A nanobody against a Sphingomonadaceae cellulose synthase

This site poses a mixed chemical problem: acidic loops lie beside hydrophobic side chains and exposed backbone. A binder must cover the greasy parts without stranding polar groups away from water. The target is a Sphingomonadaceae cellulose synthase, possibly just one domain of it. All structures and outcomes here are computed by a model and have not been checked by experiment.

Target sequence: MFIERIVEGTPTGLRGWPALVGAMVAEVRSGATEDQARGFFNTVGERLARMAPVDDVEDADVLRDRINALWSTIDFGRVAFRFDDQGIDIHHEGLPHVLGTEDDGLWTSVLGQILEGAYGAWFRSLGSGSHLHTRVIGWTDRGVDLRHGL

Starting nanobody: QVQLVETGGGLVQAGGSLRLSCAASGSTFSSYAMGWFRQAPGKEREFVATISSSGGSTYYADSVKGRFTISRDNGKNMVYLQMHSLKPEDTAIYYCAATRLGASRTRIFYSYWGQGTQVTVSS

In silico complex, binder last:
Amino acid sequence: MFIERIVEGTPTGLRGWPALVGAMVAEVRSGATEDQARGFFNTVGERLARMAPVDDVEDADVLRDRINALWSTIDFGRVAFRFDDQGIDIHHEGLPHVLGTEDDGLWTSVLGQILEGAYGAWFRSLGSGSHLHTRVIGWTDRGVDLRHGL
Amino acid sequence: QVQLVETGGGLVQAGGSLRLSCAASGSTFSSYAMGWFRQAPGKEREFVATISSSGGSTYYADSVKGRFTISRDNGKNMVYLQMHSLKPEDTAIYYCAATRLGASRTRIFYSYWGQGTQVTVSS
């Protein structure tokens, strides 16, 4: 249901949520070292991954679709994967613009750490070795690229 | 690069046994997790069994649990699939596969594949 026009007296599209999330993120980071904050947001990502288990998936299209179903429910964009003999490229697009406000650098870092945790947990559950890890490679105008590998 | 060659396929009566072998050459075999997959006529390639690089972890498709055993010999660069209590529905081309990503049920993790060996189980 599209309610933006109906809710002129109430927040449109959860308008207040970016400010609330921003305050929570700032509080976490003010009370933690860089490594503690990274660990925290990696764990947030792992918790999201548990909402969409993939340990029984045998097909790349089913994997992508199940993960994108989760991302759709929280308006977190969508992902495509490219597998090679040494790892997995992760192309995540369409992260919410609301996280691209005055605190873009902070939210960008936090979003990346959440995604590292989520994709790491998913690939681990599929059998990926403990020596592999998931890292943000770089940001693009459409989203973020991550790599799961050495 | 690793090259994989399967052997040991053939015709066997239902209830019989067969042992497939997969010889690996090229790269360090002990760094790869190994899997067996199969493809019946008109069907998609499906997972059968996988074994970790050390041999410490194995996984099986439900349809073969208790009947098939995957094993490996890192000293000889070999992986094996011991098949017992064979059924006509086990008829397929069996493929050996290798991955550096870990022992996985998903065929998309496997980058190296053998040519396959035919297993035919008659009634």

Numbering runs sequentially along each chain, without an antibody numbering scheme. Every swap falls in the binder's CDR3 loop, and each trial is compared with the running best, initially the starting design.

1. What happens when L101P, T106A and I108W are made together? Predicted affinity decreases sharply. Originally, binder L101 rests against target G87, I88 and L132 and shares a backbone hydrogen bond with G129. Binder T106 bonds to the backbone of target E58, and I108 lies against target A60 and F83. The variant has no reliable pose. Lost hydrogen bonds or crowding by tryptophan could be responsible, but no swap can be singled out.

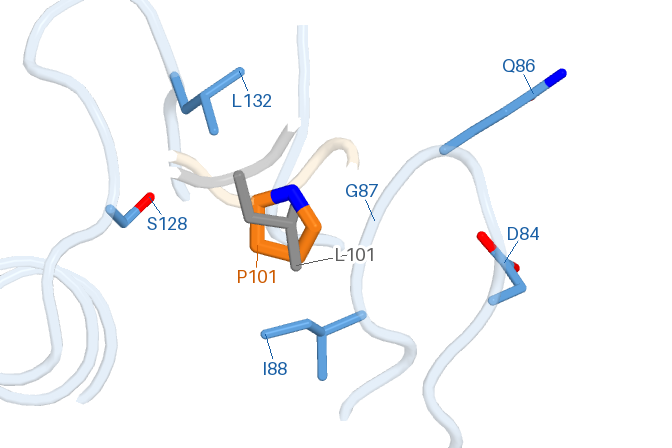
L101P near target G87, I88 and L132, with the old side chain gray, the new one orange and target residues blue. Only one of the repeated predictions is pictured each time, with dashes for its possible hydrogen bonds; the text goes by what most predictions agree on, which may be fewer bonds.

2. How does Y112M, late in the loop, fare? It is disfavored by the calculation. Binder Y112 touches target D85 and hydrogen-bonds to it, whereas the methionine variant cannot be placed with confidence. Methionine has no side-chain donor, which suggests that this aspartate prefers a polar partner.

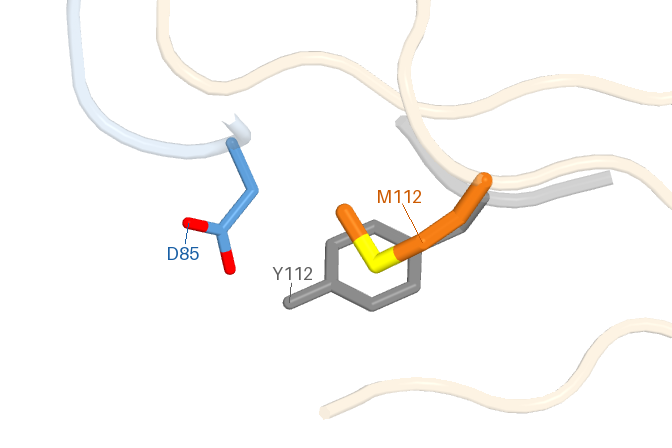
Y112M beside target D85.

3. What does the longer, polar side chain of A103Q do? The variant is expected to be a weaker binder. Both alanine and glutamine merely graze target L126 and G127. Elsewhere, binder R105 gains a salt bridge to target D55, and T106 gains contacts with target V57 and L126. These gains do not explain the decline.

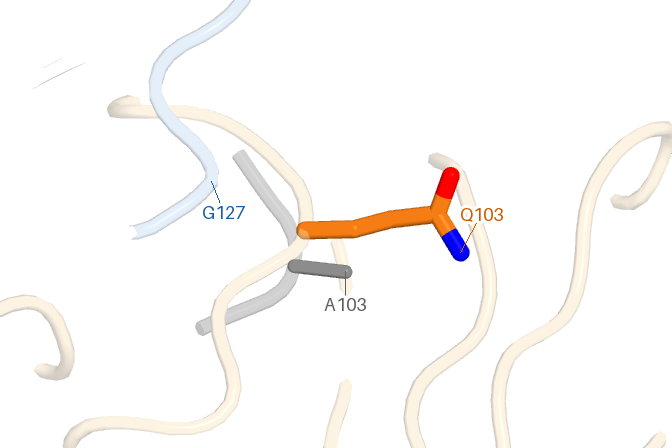
A103Q beside target G127.

4. What comes of removing a hydroxyl with S104A? The result is inferior by the score. Binder S104 hydrogen-bonds to the backbone of target L126, while alanine only brushes L126 and G127. Binder R105 and T106 pick up bonds to the backbone of target S125 and V57, respectively, but apparently these cannot replace the serine's bond.

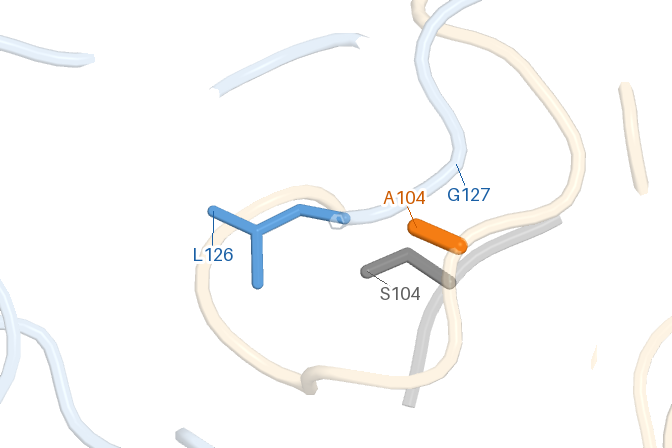
S104A beside target L126 and G127.

5. How much does one added methyl group, G102A, matter? Predicted affinity decreases steeply. Binder G102 has only slight contact with target G127 and G129, yet alanine leaves the model without a dependable pose. Glycine may permit a backbone bend or a close approach that alanine hinders.

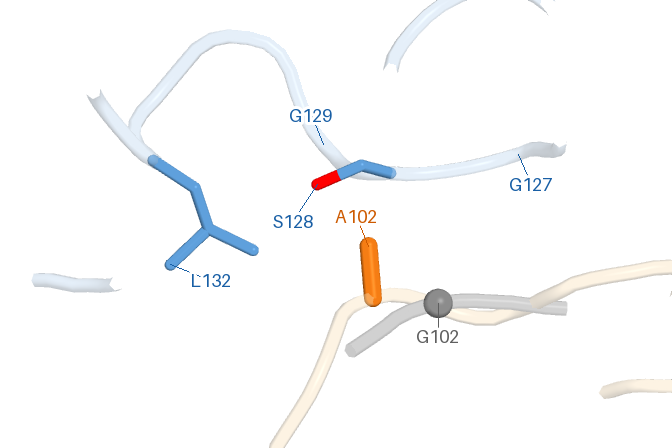
G102A near target G127, S128, G129 and L132.

6. What follows from R107Y, an aromatic ring in place of a charge? The calculation disfavors it. Binder R107 forms a salt bridge with target D59, and no trustworthy pose emerges with tyrosine. The likely cost is the loss of a positive charge facing the acidic loop.

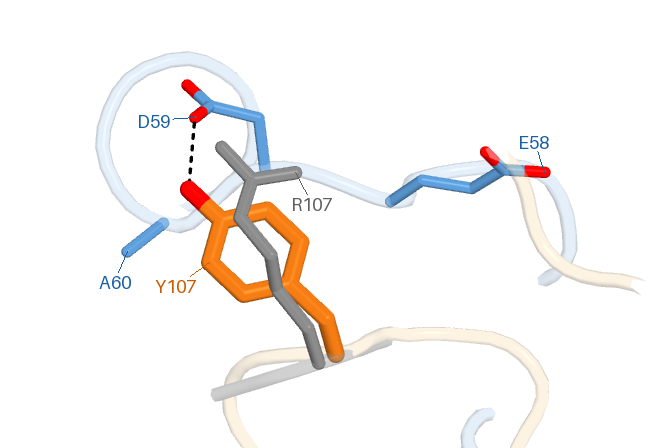
R107Y beside target E58, D59 and A60.

7. How do L101I, F109Y and Y112R perform together? This design is expected to be a stronger binder and becomes the running best, carrying all three swaps forward. Binder I101 keeps the backbone bond to target G129, while trading contact with I88 for S128. Binder Y109 retains phenylalanine's hydrophobic neighbors, target F83, I88, F123 and L126, and adds hydrogen bonds to S128 and the F123 backbone. Binder R112 turns a hydrogen bond with target D85 into a salt bridge. Nearby, binder S111 shifts its bond from the backbone of D85 to the side chain, and binder R100 meets target Q86. Both the added hydroxyl and the added charge look well matched, but the credit belongs to the combination.

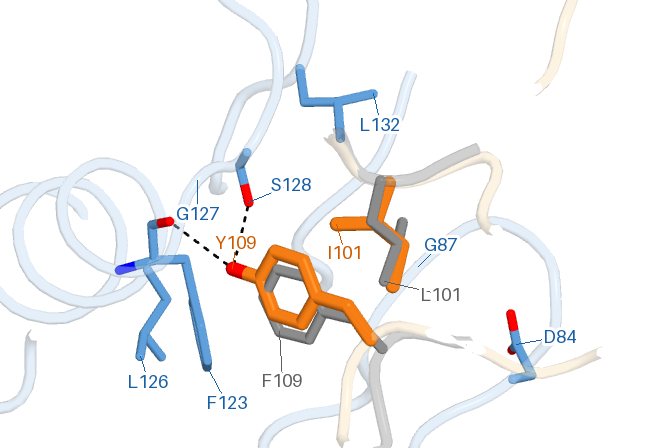
L101I and F109Y among target G87, F123, L126, S128 and L132.

8. What is the effect of a branched, hydrophobic side chain, A103L? The variant is far inferior by the score. Binder A103 scarcely reaches target G127, and the leucine variant has no convincing placement. Since polar glutamine also loses ground here, size is a plausible common cause.

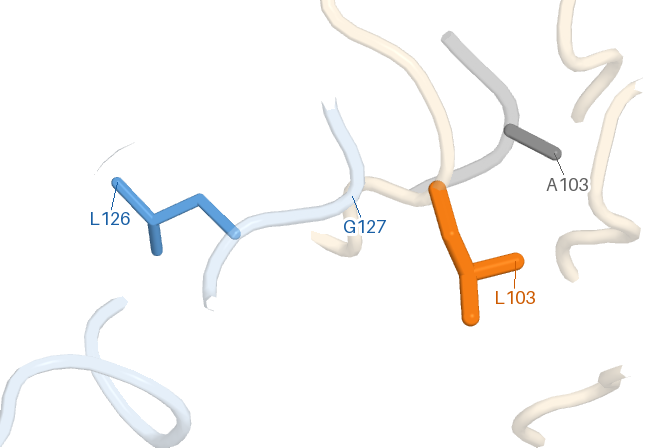
A103L beside target L126 and G127.

9. Where does the charge reversal R105D lead? Predicted affinity decreases greatly. In the running best, binder R105 only skims target D55 and E58; with aspartate, the pose becomes uncertain. Charges act over a distance, so repulsion from the acidic loop is a reasonable explanation.

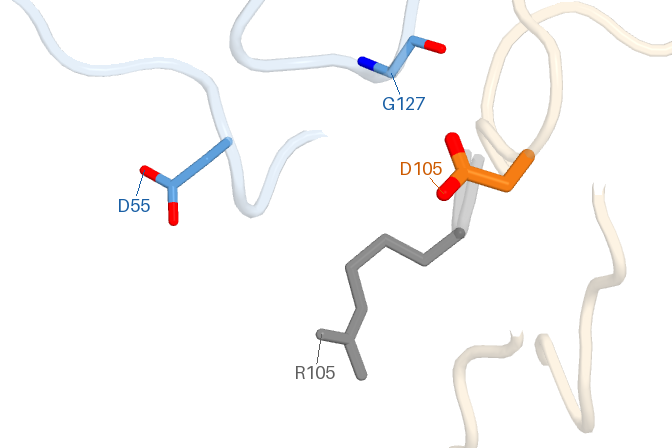
R105D, laid onto the earlier design's pose, near target D55 and G127.

10. What does the larger side chain of T106Y bring? The design is expected to be a weaker binder. Binder T106 bonds to the backbone of target V57 and leans on E58. Tyrosine bonds instead to the backbone of D55 and D56, and spreads across D55 through E58 and L126. Meanwhile, binder R100, I108 and Y109 lose contact with target Q86, D59 and F123, respectively. The ring may displace the loop, though the contacts alone do not settle the cause.

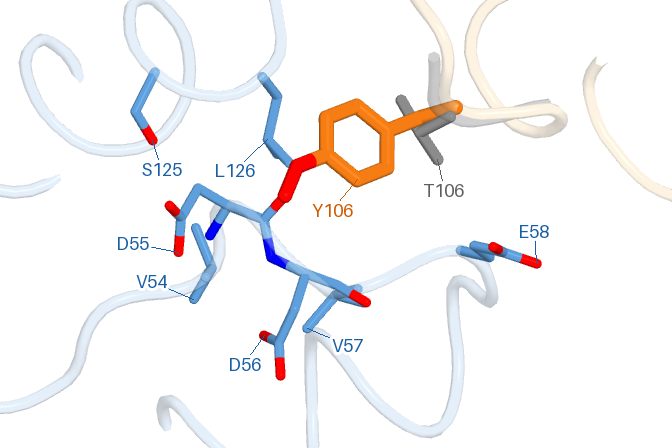
T106Y near target D55, D56, V57, E58 and L126.

11. What results from combining I101P, G102D and Y109L? The set is strongly disfavored by the calculation, and its pose is unresolved. Proline lacks the backbone NH that binder I101 can offer near target G129. Aspartate adds bulk and charge where binder G102 passes target G127 through G129. Leucine cannot reproduce the bonds from binder Y109 to target F123 and S128. Any of these could contribute.

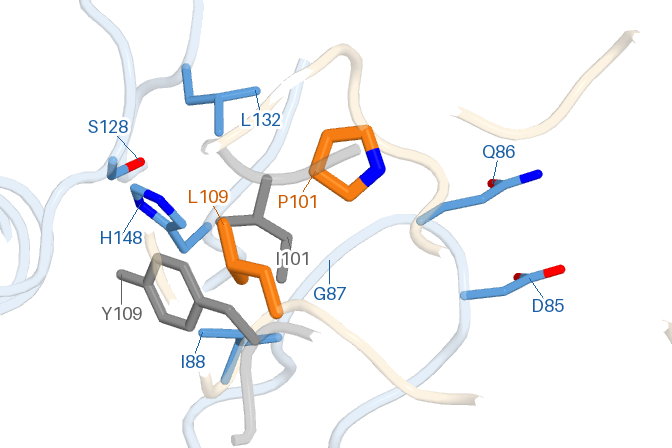
Y109L and I101P near target G87, I88, S128 and L132.

12. How does S111Q, one polar residue for another, turn out? Predicted affinity increases greatly, and the swap is carried into the new running best. Binder S111 touches and hydrogen-bonds to target D85. Glutamine gives up that bond but lies along both D84 and D85. Elsewhere, binder F47, in the framework, meets target E58, and binder R105 settles against V57 and E58. The same three contacts lost in trial 10 disappear here too, so their loss need not be harmful. Longer reach and a reseated loop may together explain the gain.

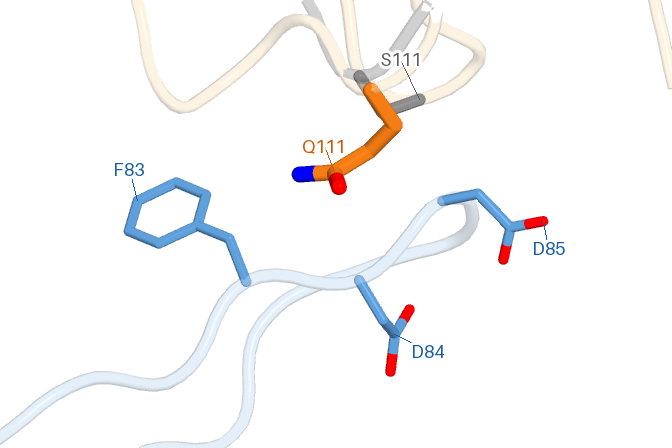
S111Q beside target F83, D84 and D85.

13. What do A103E, R107H and Y109A do as a group? The design is expected to be a much weaker binder. In the running best, binder A103 and R107 make backbone bonds with target G127 and E58, respectively, R107 pairs with D59, and Y109 fills the hydrophobic patch. The variant yields no credible pose. Glutamate adds bulk and negative charge, histidine is mostly neutral, and alanine removes the ring, but their separate costs are unknown.

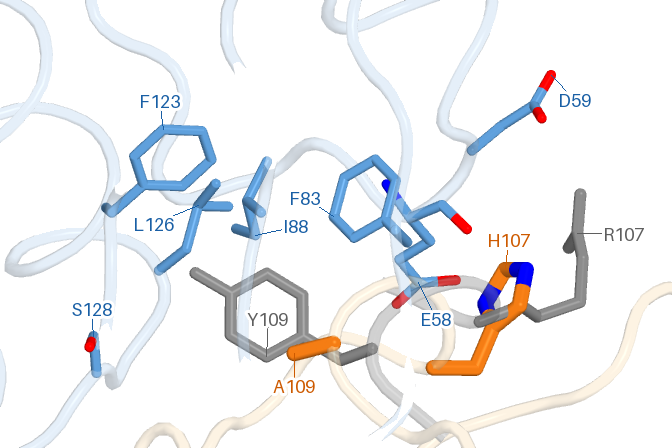
Y109A and R107H near target E58, D59, F83, I88 and F123.

14. What about S104L, I108N and Y109S at once? They are heavily disfavored by the calculation, with no settled pose. Leucine cannot make the bond from binder S104 to target L126. Small polar residues replace binder I108 and Y109, which together cover target A60, F83, I88 and L126. Lost hydrophobic cover probably matters, although this trial cannot apportion the damage.

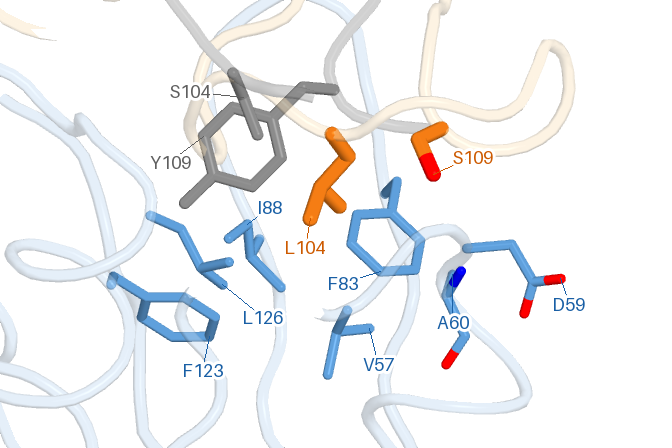
Y109S and S104L near target F83, I88, F123 and L126.

15. How does the single swap Y109D compare? It is far inferior by the score. Binder Y109 nestles among target F83, I88 and L126 while bonding to F123 and S128; the aspartate variant cannot be positioned reliably. A short, charged group is presumably costly to bury here. Together with the leucine, alanine and serine variants, this points toward a need for an aromatic ring.

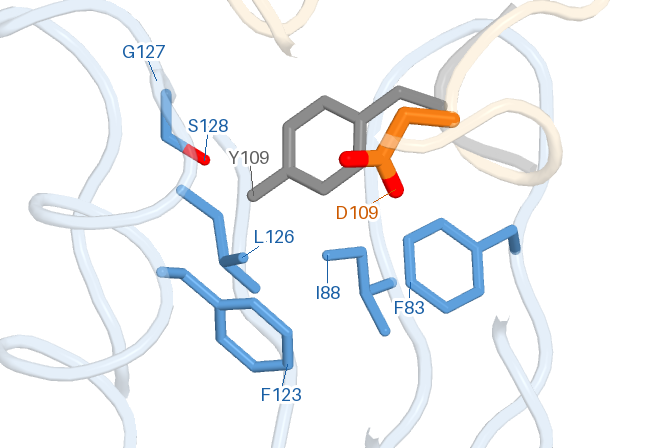
Y109D, laid onto the earlier design's pose, among target F83, I88, F123, L126 and S128.

16. What happens with a bulky ring, S104W? Predicted affinity decreases markedly. Binder S104 bonds to the backbone of target L126, and with tryptophan the model finds no secure pose. Every replacement tried here removes the hydroxyl, and tryptophan probably adds crowding, which would explain a larger setback than with alanine.

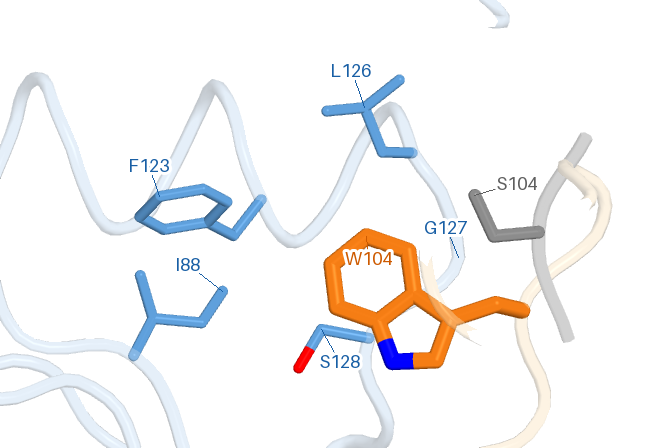
S104W near target F123, L126, G127 and S128.

The overall best is the design from trial 12, carrying L101I, F109Y, S111Q and Y112R. It is far superior to the start by the score, and its interface is modelled with confidence.

Final nanobody: QVQLVETGGGLVQAGGSLRLSCAASGSTFSSYAMGWFRQAPGKEREFVATISSSGGSTYYADSVKGRFTISRDNGKNMVYLQMHSLKPEDTAIYYCAATRIGASRTRIYYQRWGQGTQVTVSS

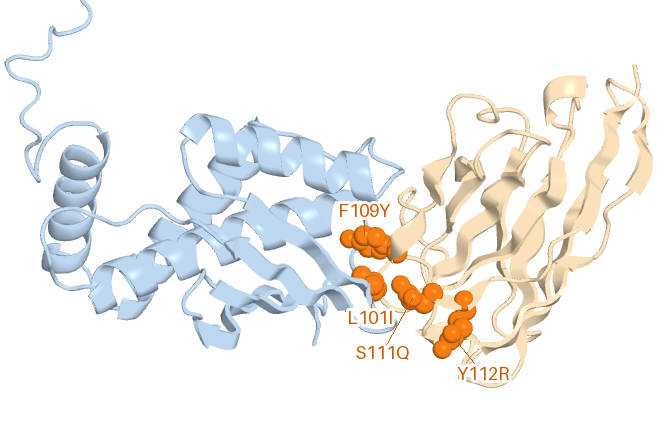
The whole final complex, with the target pale blue, the binder pale orange and side chains that differ from the start as orange spheres.

What does this target want from a binder? At the hydrophobic patch around target F83, the predictions favor an aliphatic residue at binder 108 and an aromatic one at 109, with tyrosine also able to bond to target S128 and the F123 backbone. Along target L126 through G129, they favor a compact stretch of binder: I101 with its backbone bond, then small G102 and A103, and the hydroxyl of S104.

Facing the acidic target loop from D55 to D59, they favor binder arginines at 105 and 107, with threonine between them. Beside target D84 and D85, they favor glutamine at binder 111. A hydrogen-bond donor seems useful at 112, although R112 makes no clear contact in the final model.

The predictions argue against bulk at binder 102 through 104 and at 106, against aspartate at 105 or 109, and, less directly, against proline at 101. Binder framework residue E44 also sits close to the like-charged target D59, a possible liability that remains untested.